# Fitting a minibinder to a DUF4327 protein

How do you cover aromatic rings that sit beside charged side chains? Rings favor nonpolar company, while charges need water or a polar partner. A largely helical site on a DUF4327 domain-containing protein from Nostocales poses this problem for a 79-residue minibinder.

Target sequence: MTQQVIHPMVKLQRNVQSLVESNIIKPTDSIWKIAFLYGNDWQHWKQELLDFGFSMQDPISELLSVDAWDEE

Starting binder: SSAELIRIFTRLIDRLIAAGLRDGRLFYREFRRVAGSLIDPEIDRDAREIARVIDEGASEEEALDLIIQLILKIISRNQ

Predicted complex (target, then binder):
Amino acid sequence: MTQQVIHPMVKLQRNVQSLVESNIIKPTDSIWKIAFLYGNDWQHWKQELLDFGFSMQDPISELLSVDAWDEE
Amino acid sequence: SSAELIRIFTRLIDRLIAAGLRDGRLFYREFRRVAGSLIDPEIDRDAREIARVIDEGASEEEALDLIIQLILKIISRNQ
Repeated sequence: MTQQVIHPMVKLQRNVQSLVESNIIKPTDSIWKIAFLYGNDWQHWKQELLDFGFSMQDPISELLSVDAWDEE
Repeated sequence: SSAELIRIFTRLIDRLIAAGLRDGRLFYREFRRVAGSLIDPEIDRDAREIARVIDEGASEEEALDLIIQLILKIISRNQ
């Protein structure tokens, strides 16, 4: 693989991981709880998560466990 | 403060999910009780529309999305 572009969802995943490591949110919290930390940007990220197959009630730990976002 | 508002509304949403997000009147009553003085005429109209949509059969995911959007608007205005 020679692509140098990081998938945008990897950036979201890294940010959420940082919030968990800082004890701001818990891995057992539902995904929708990060909405309040992203404000106006949340609608975009929510739609990307839904398109990938997540439910807003899924635990954050499942978001963090995704190994590959790229289907190309 | 934003942190207090987030905590209050997170607890509200947790309760509404536990109740199933199928009763628009329950949503509206609990929302008005929790949000209190944060409700202006625009927020009230939005809340009534959400309640109507829930009672008309919106899916649980759709209802949750609408409620979160309303709460984000409130939090944004009270930063």

All structures and binding outcomes here are computed, not measured. Binder helices 1 and 4 face the target's W32, F36 and W42, which are flanked by its K33 and K46. Each trial makes replacements in the baseline, the best binder so far.

## The aromatic patch and its borders

Problem: What do I13L and D14F in helix 1 do alongside I68V in helix 4?

Solution: Predicted binding is greatly reduced. Both isoleucines lay against target W32, and D14 formed a salt bridge with target K33. Losing that charge pair while reshaping the nonpolar surface may explain why the variant has no reliable placement.

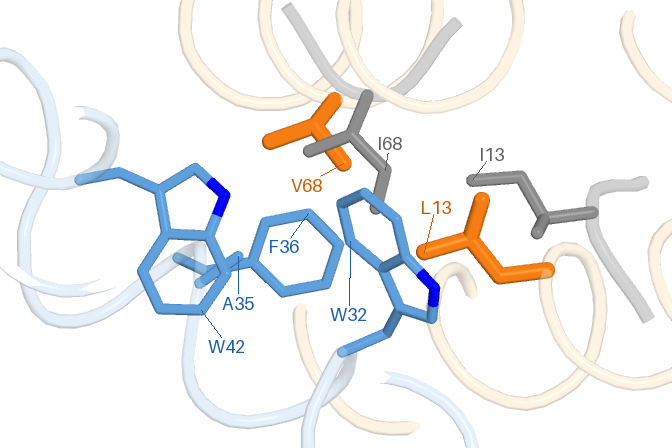
I68V and I13L, with old side chains gray, new ones orange, and target W32, A35, F36 and W42 blue. Throughout, dashed lines are the polar contacts of just the one model drawn; a bond that most other predictions lack is treated as absent in the text.

Problem: How do T10E, I13L and Q69R fare together?

Solution: They are predicted to be tolerated, without displacing the baseline. Binder position 10 trades target W32 and K33 for F36. Leucine preserves isoleucine's nonpolar contact with target W32 and F36, and arginine, like glutamine, rests against target Q43.

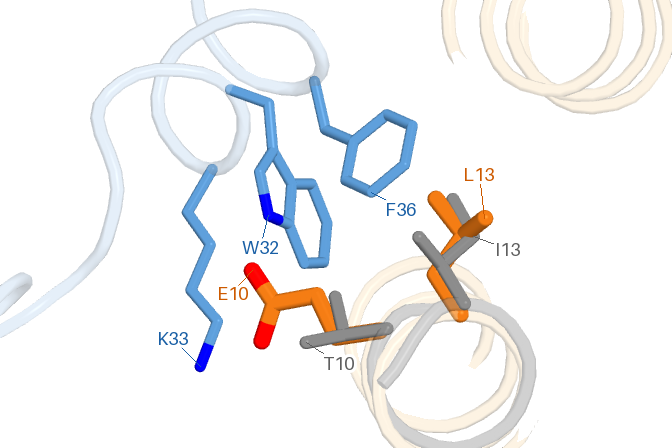
T10E and I13L beside target W32, K33 and F36.

Problem: What happens with I71K in helix 4?

Solution: The calculation strongly disfavors it. Isoleucine touched target F36, whereas the lysine variant cannot be placed with confidence. A charge probably costs too much to bury against that ring.

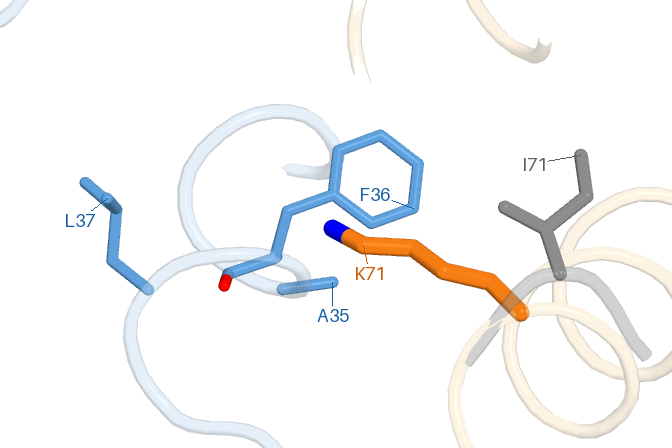
I71K, laid onto the baseline pose, with target A35, F36 and L37.

Problem: How does the binder respond to I6Q, L64A and D65E?

Solution: It comes out behind in the prediction, its position uncertain. The original residues met target F36, W32 and K46, respectively. Polar glutamine and small alanine may cover the rings less well, though their effects are not isolated.

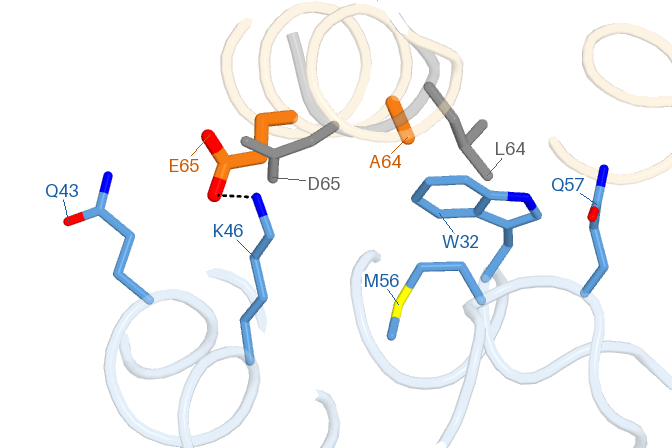
D65E and L64A with target W32, Q43, K46, M56 and Q57.

## The lysines and the target loop

Problem: What follows from D14N, E60M and I68L?

Solution: They are expected to reduce affinity, and no clear binding mode emerges. Binder E60 only grazed target Q57, so likelier causes are the lost charge opposite target K33 or the altered branching against target W32.

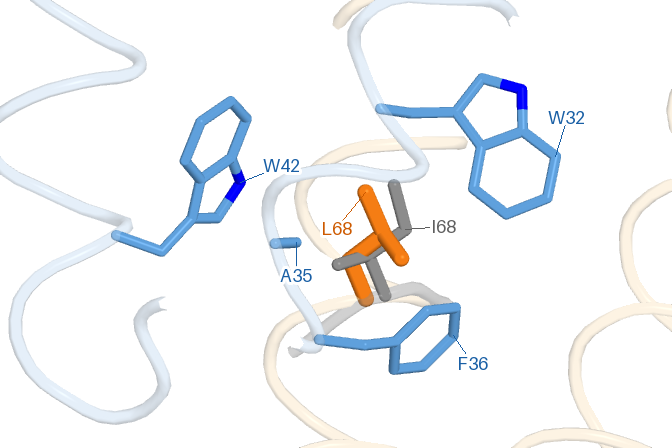
I68L among target W32, A35, F36 and W42.

Problem: What about I13M, E60I and E61Y?

Solution: This set is predicted to be very damaging. Binder I13 touched target W32 and F36, while E61 hydrogen-bonded to target S55. Swapping the glutamates for greasier side chains may suit the loop poorly, but the new arrangement is too uncertain to tell.

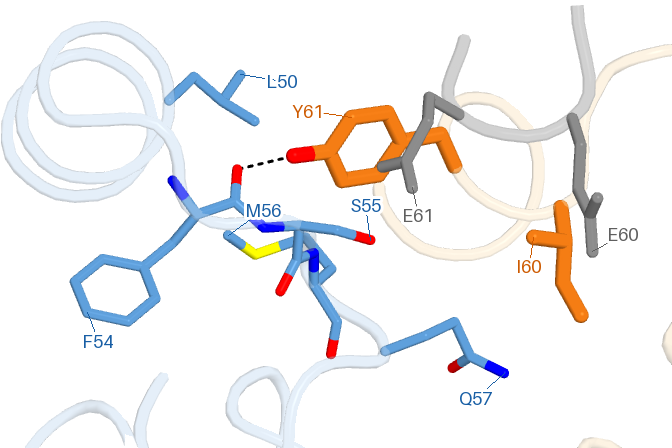
E61Y and E60I near target L50, F54, S55, M56 and Q57.

Problem: What does D65E do alone?

Solution: Predicted binding is reduced. Aspartate formed a salt bridge with target K46, and although glutamate keeps the charge, the complex becomes uncertain. Its extra methylene may put the carboxylate in a less suitable spot.

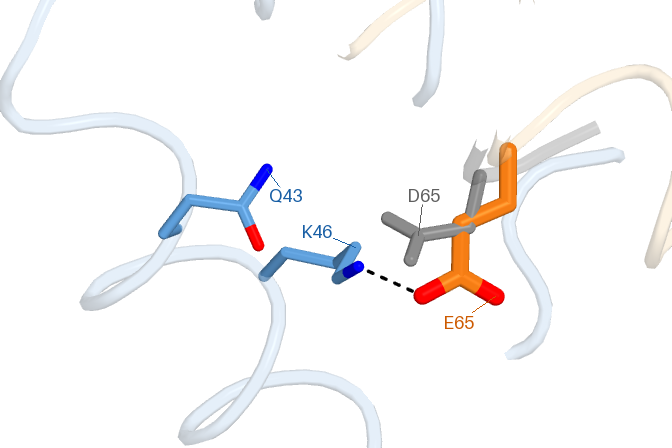
D65E beside target Q43 and K46.

Problem: And the same exchange in helix 1, D14E?

Solution: It is expected to enhance affinity and enters the baseline. Glutamate retains the salt bridge to target K33 and also reaches target W32. Here the longer chain apparently serves both a charge and a ring.

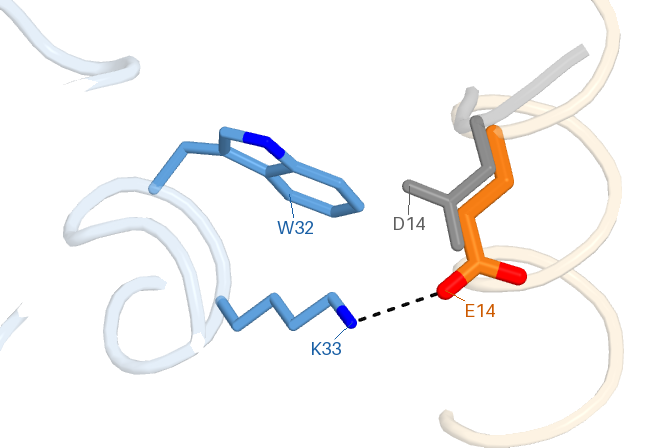
D14E beside target W32 and K33.

## Across the two-helix face

Problem: How do D65E, I68R and L72I affect helix 4?

Solution: The variant falls far behind in the prediction, without a dependable fit. Binder I68 lay on target W32, and L72 on target F36 and W42. Charge and new branching among these rings may compound D65E, which was already disfavored alone.

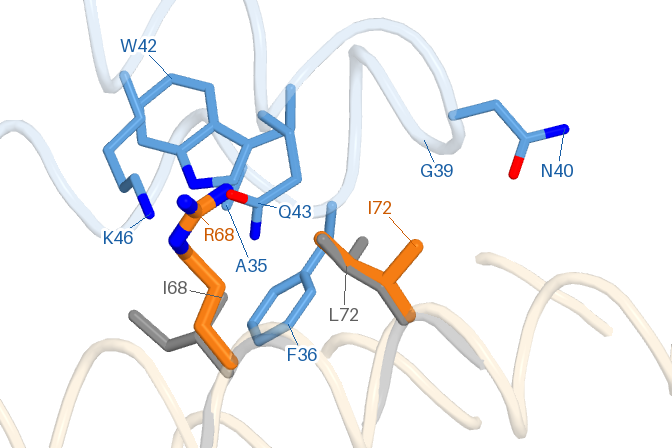
I68R and L72I, laid onto the baseline pose, with target A35, F36, G39, N40, W42, Q43 and K46.

Problem: What comes of T10Y in helix 1?

Solution: It is disfavored by the calculation. Threonine touched target W32 in this baseline; tyrosine spans target W32, K33 and F36 and hydrogen-bonds to the K33 backbone. These added contacts do not explain the decline.

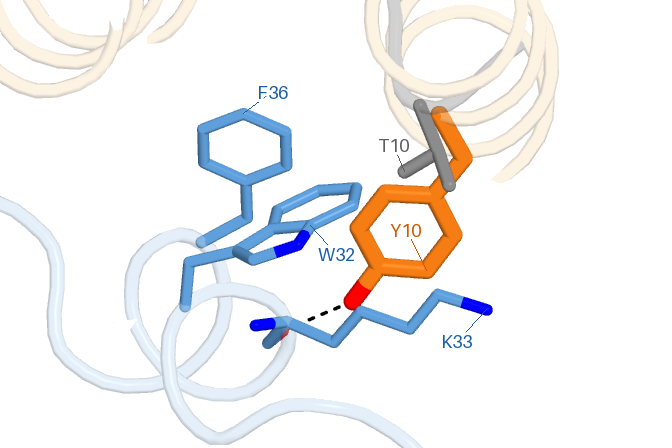
T10Y with target W32, K33 and F36.

Problem: How does E60Y in helix 4 fare?

Solution: Affinity is expected to drop. Glutamate scarcely reached target Q57, while tyrosine leans on it and forms a hydrogen bond. Again, the contacts leave the result unexplained.

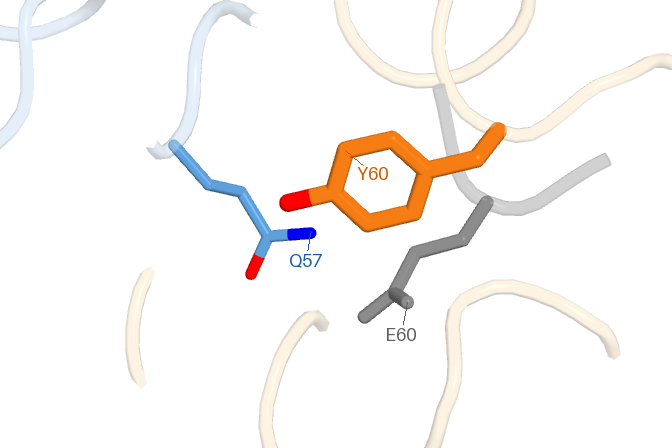
E60Y beside target Q57.

Problem: What is the effect of I17L, E61D and A in place of I at position 71 (I71A)?

Solution: Predicted binding is improved, and all three are carried forward. Binder L17 keeps target W32 but loses Q57, and the smaller, still nonpolar A71 continues to meet target F36. Binder D61 gives up a hydrogen bond to target S55 and merely brushes the loop. Nothing here clearly accounts for the gain.

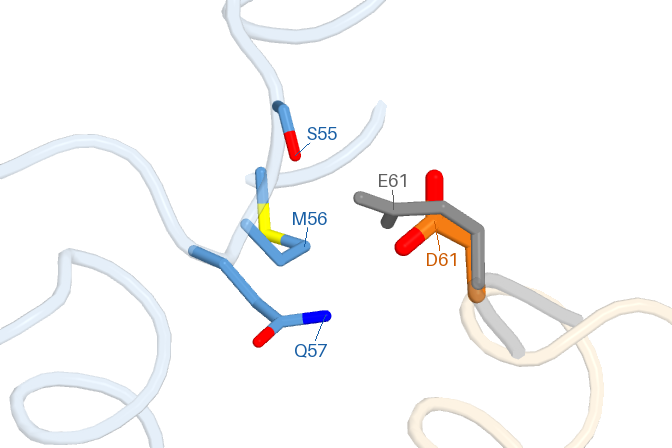
E61D near target S55, M56 and Q57.

Problem: Where do T10I, D65L and S76R leave the design?

Solution: It comes out ahead in the prediction and becomes the baseline. Binder I10 meets target W32 and F36, where threonine met W32 and K33. Binder L65 forfeits the salt bridge but nestles against target W42, K46 and M56, and binder I68 also gains W42. Position 76 makes no lasting contact either way. Broader nonpolar packing plausibly outweighs the lost charge pair, though no replacement can take sole credit.

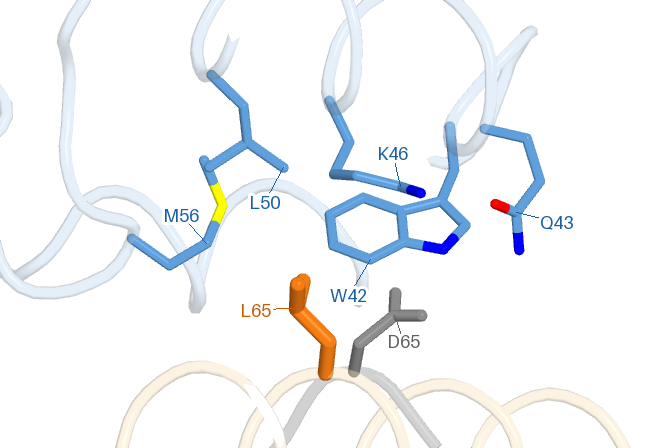
D65L with target W42, Q43, K46, L50 and M56.

## Around the tryptophans and phenylalanine

Problem: What does L72F do in helix 4?

Solution: It is expected to reduce affinity sharply. Phenylalanine keeps leucine's contacts with target A35, F36 and W42 and adds G39. The rigid ring may be too bulky here, although the contacts alone do not show that.

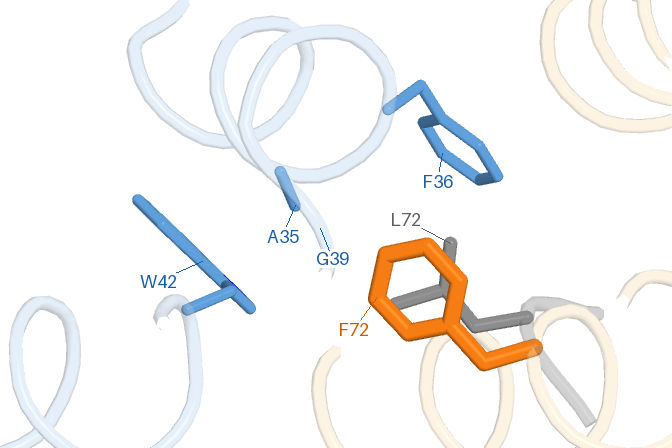
L72F among target A35, F36, G39 and W42.

Problem: How do I10E, E14R and L65E compare with the baseline?

Solution: They are heavily disfavored by the calculation, which finds no convincing complex. Arginine puts a positive charge where glutamate paired with target K33, inviting repulsion. Acids also replace the hydrocarbon that covered target W32, F36, W42 and M56.

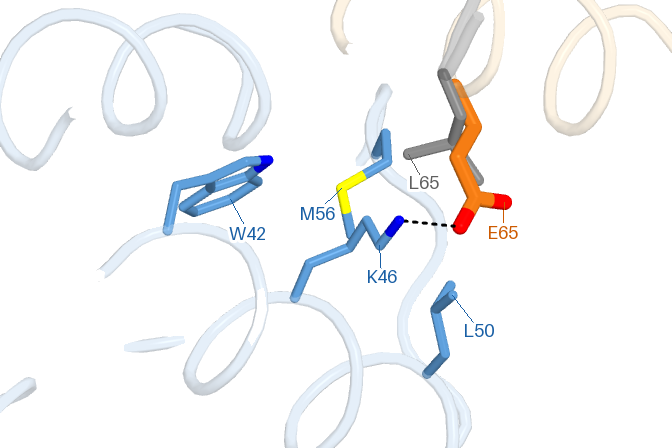
L65E with target W42, K46, L50 and M56.

Problem: What happens when helix 1 takes I6A, I10V and E14T?

Solution: Predicted binding falls steeply, and the docking becomes unreliable. Binder I6 only skimmed target F36 and L37, so the shorter reach of V10 toward the rings and the lost charge opposite target K33 may matter more.

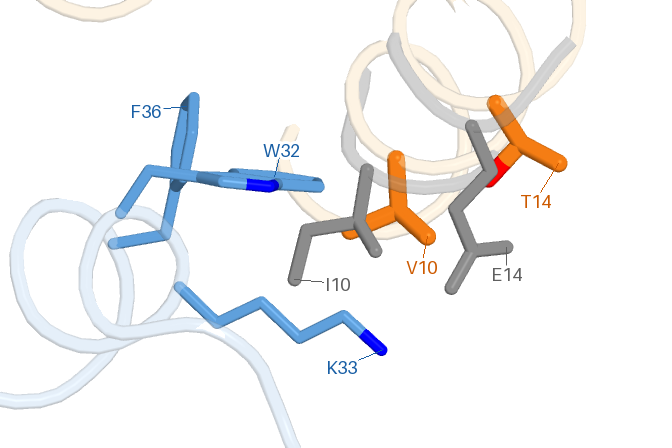
I10V and E14T, laid onto the baseline pose, with target W32, K33 and F36.

Problem: What about I6L, I68F and L72N?

Solution: The combination is predicted to be severely damaging, leaving the binding mode unresolved. Between them, binder I68 and L72 covered target W32, A35, F36 and W42. Phenylalanine may crowd this patch, while asparagine brings an amide that is costly to bury.

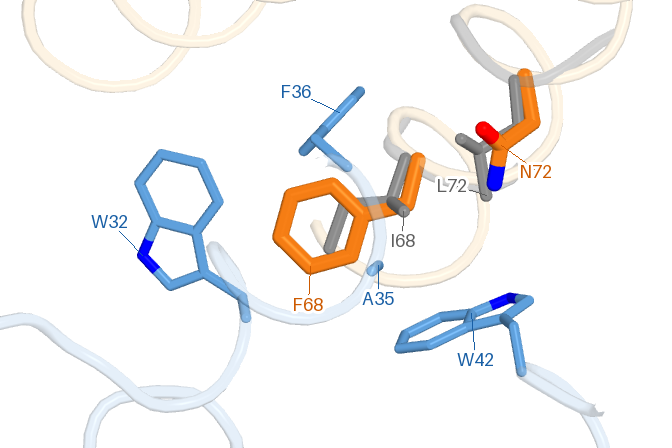
I68F and L72N, laid onto the baseline pose, with target W32, A35, F36 and W42.

Problem: What results from E14A, L65V and A71L?

Solution: A large loss of affinity is expected, with no trustworthy geometry. Alanine cannot pair with target K33, valine may fall short of target W42 and M56, and leucine adds bulk beside target F36. Their effects cannot be separated.

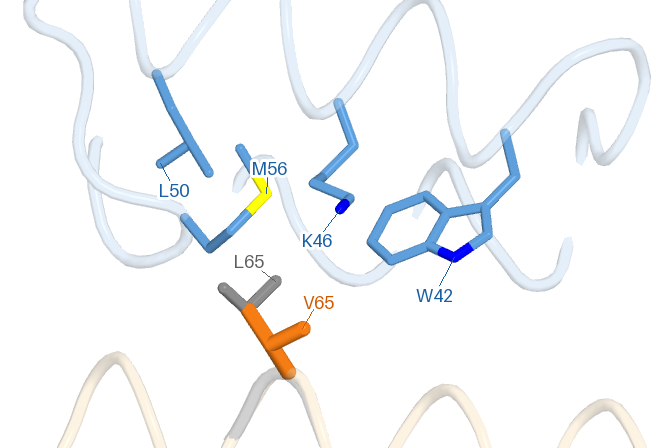
L65V, laid onto the baseline pose, with target W42, K46, L50 and M56.

Problem: How do I6V, L64F and Q69R perform?

Solution: They come out far behind in the prediction, and their contacts are uncertain. Binder L64 rested on target W32, and Q69 hydrogen-bonded to target Q43. Since Q69R was tolerated in an earlier combination, crowding by phenylalanine is a reasonable but unproven suspect.

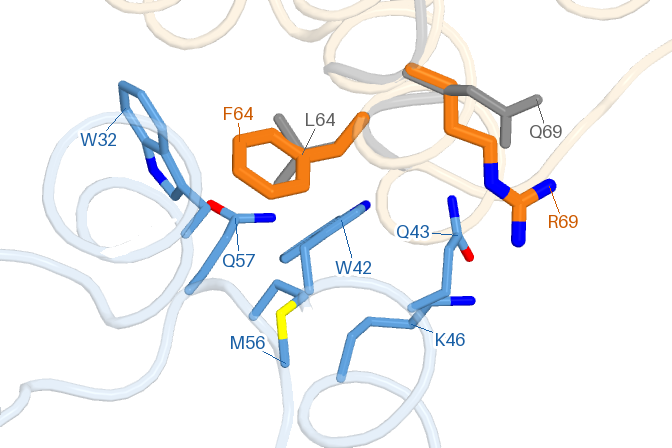
L64F and Q69R with target W32, W42, Q43, K46, M56 and Q57.

## The whole interface

The best design carries T10I, D14E, I17L, E61D, D65L, I71A and S76R. Its predicted binding is far better than the starting binder's, and its interface is modelled with confidence.

Final binder: SSAELIRIFIRLIERLLAAGLRDGRLFYREFRRVAGSLIDPEIDRDAREIARVIDEGASEDEALLLIIQLALKIIRRNQ

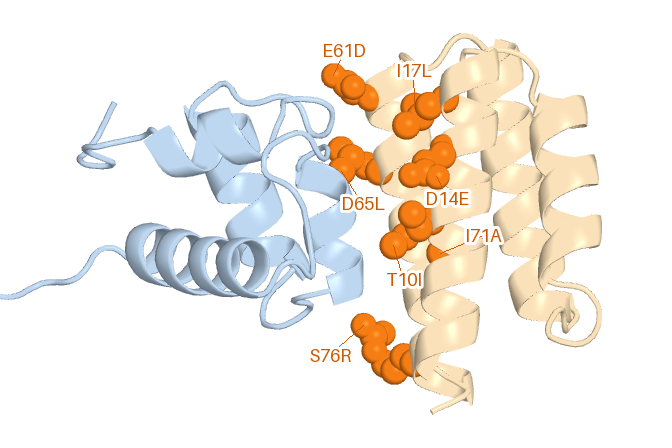
The final complex, with the target pale blue, the binder pale orange and side chains that differ from the start as orange spheres.

The predictions favor an aliphatic surface over the target's W32, F36 and W42, supplied by binder I10, I13, L17, L64, L65, I68, A71, L72 and I75, with help from aromatic F9. At binder position 14 they favor glutamate, which reaches both target K33 and W32. At 65, leucine can stand in for a salt bridge, and at 71 alanine suffices, though both arrived with other replacements. The rim stays polar: in the final model, binder E60 hydrogen-bonds to target Q57, D61 to target S55 and Q57, and Q69 to target Q43.

The calculations argue most directly against lysine at binder position 71, glutamate at 65, and the aromatic replacements tried at 10, 60 and 72, despite their added contacts. Every combination that removes the acid at 14 or replaces I68 is also disfavored.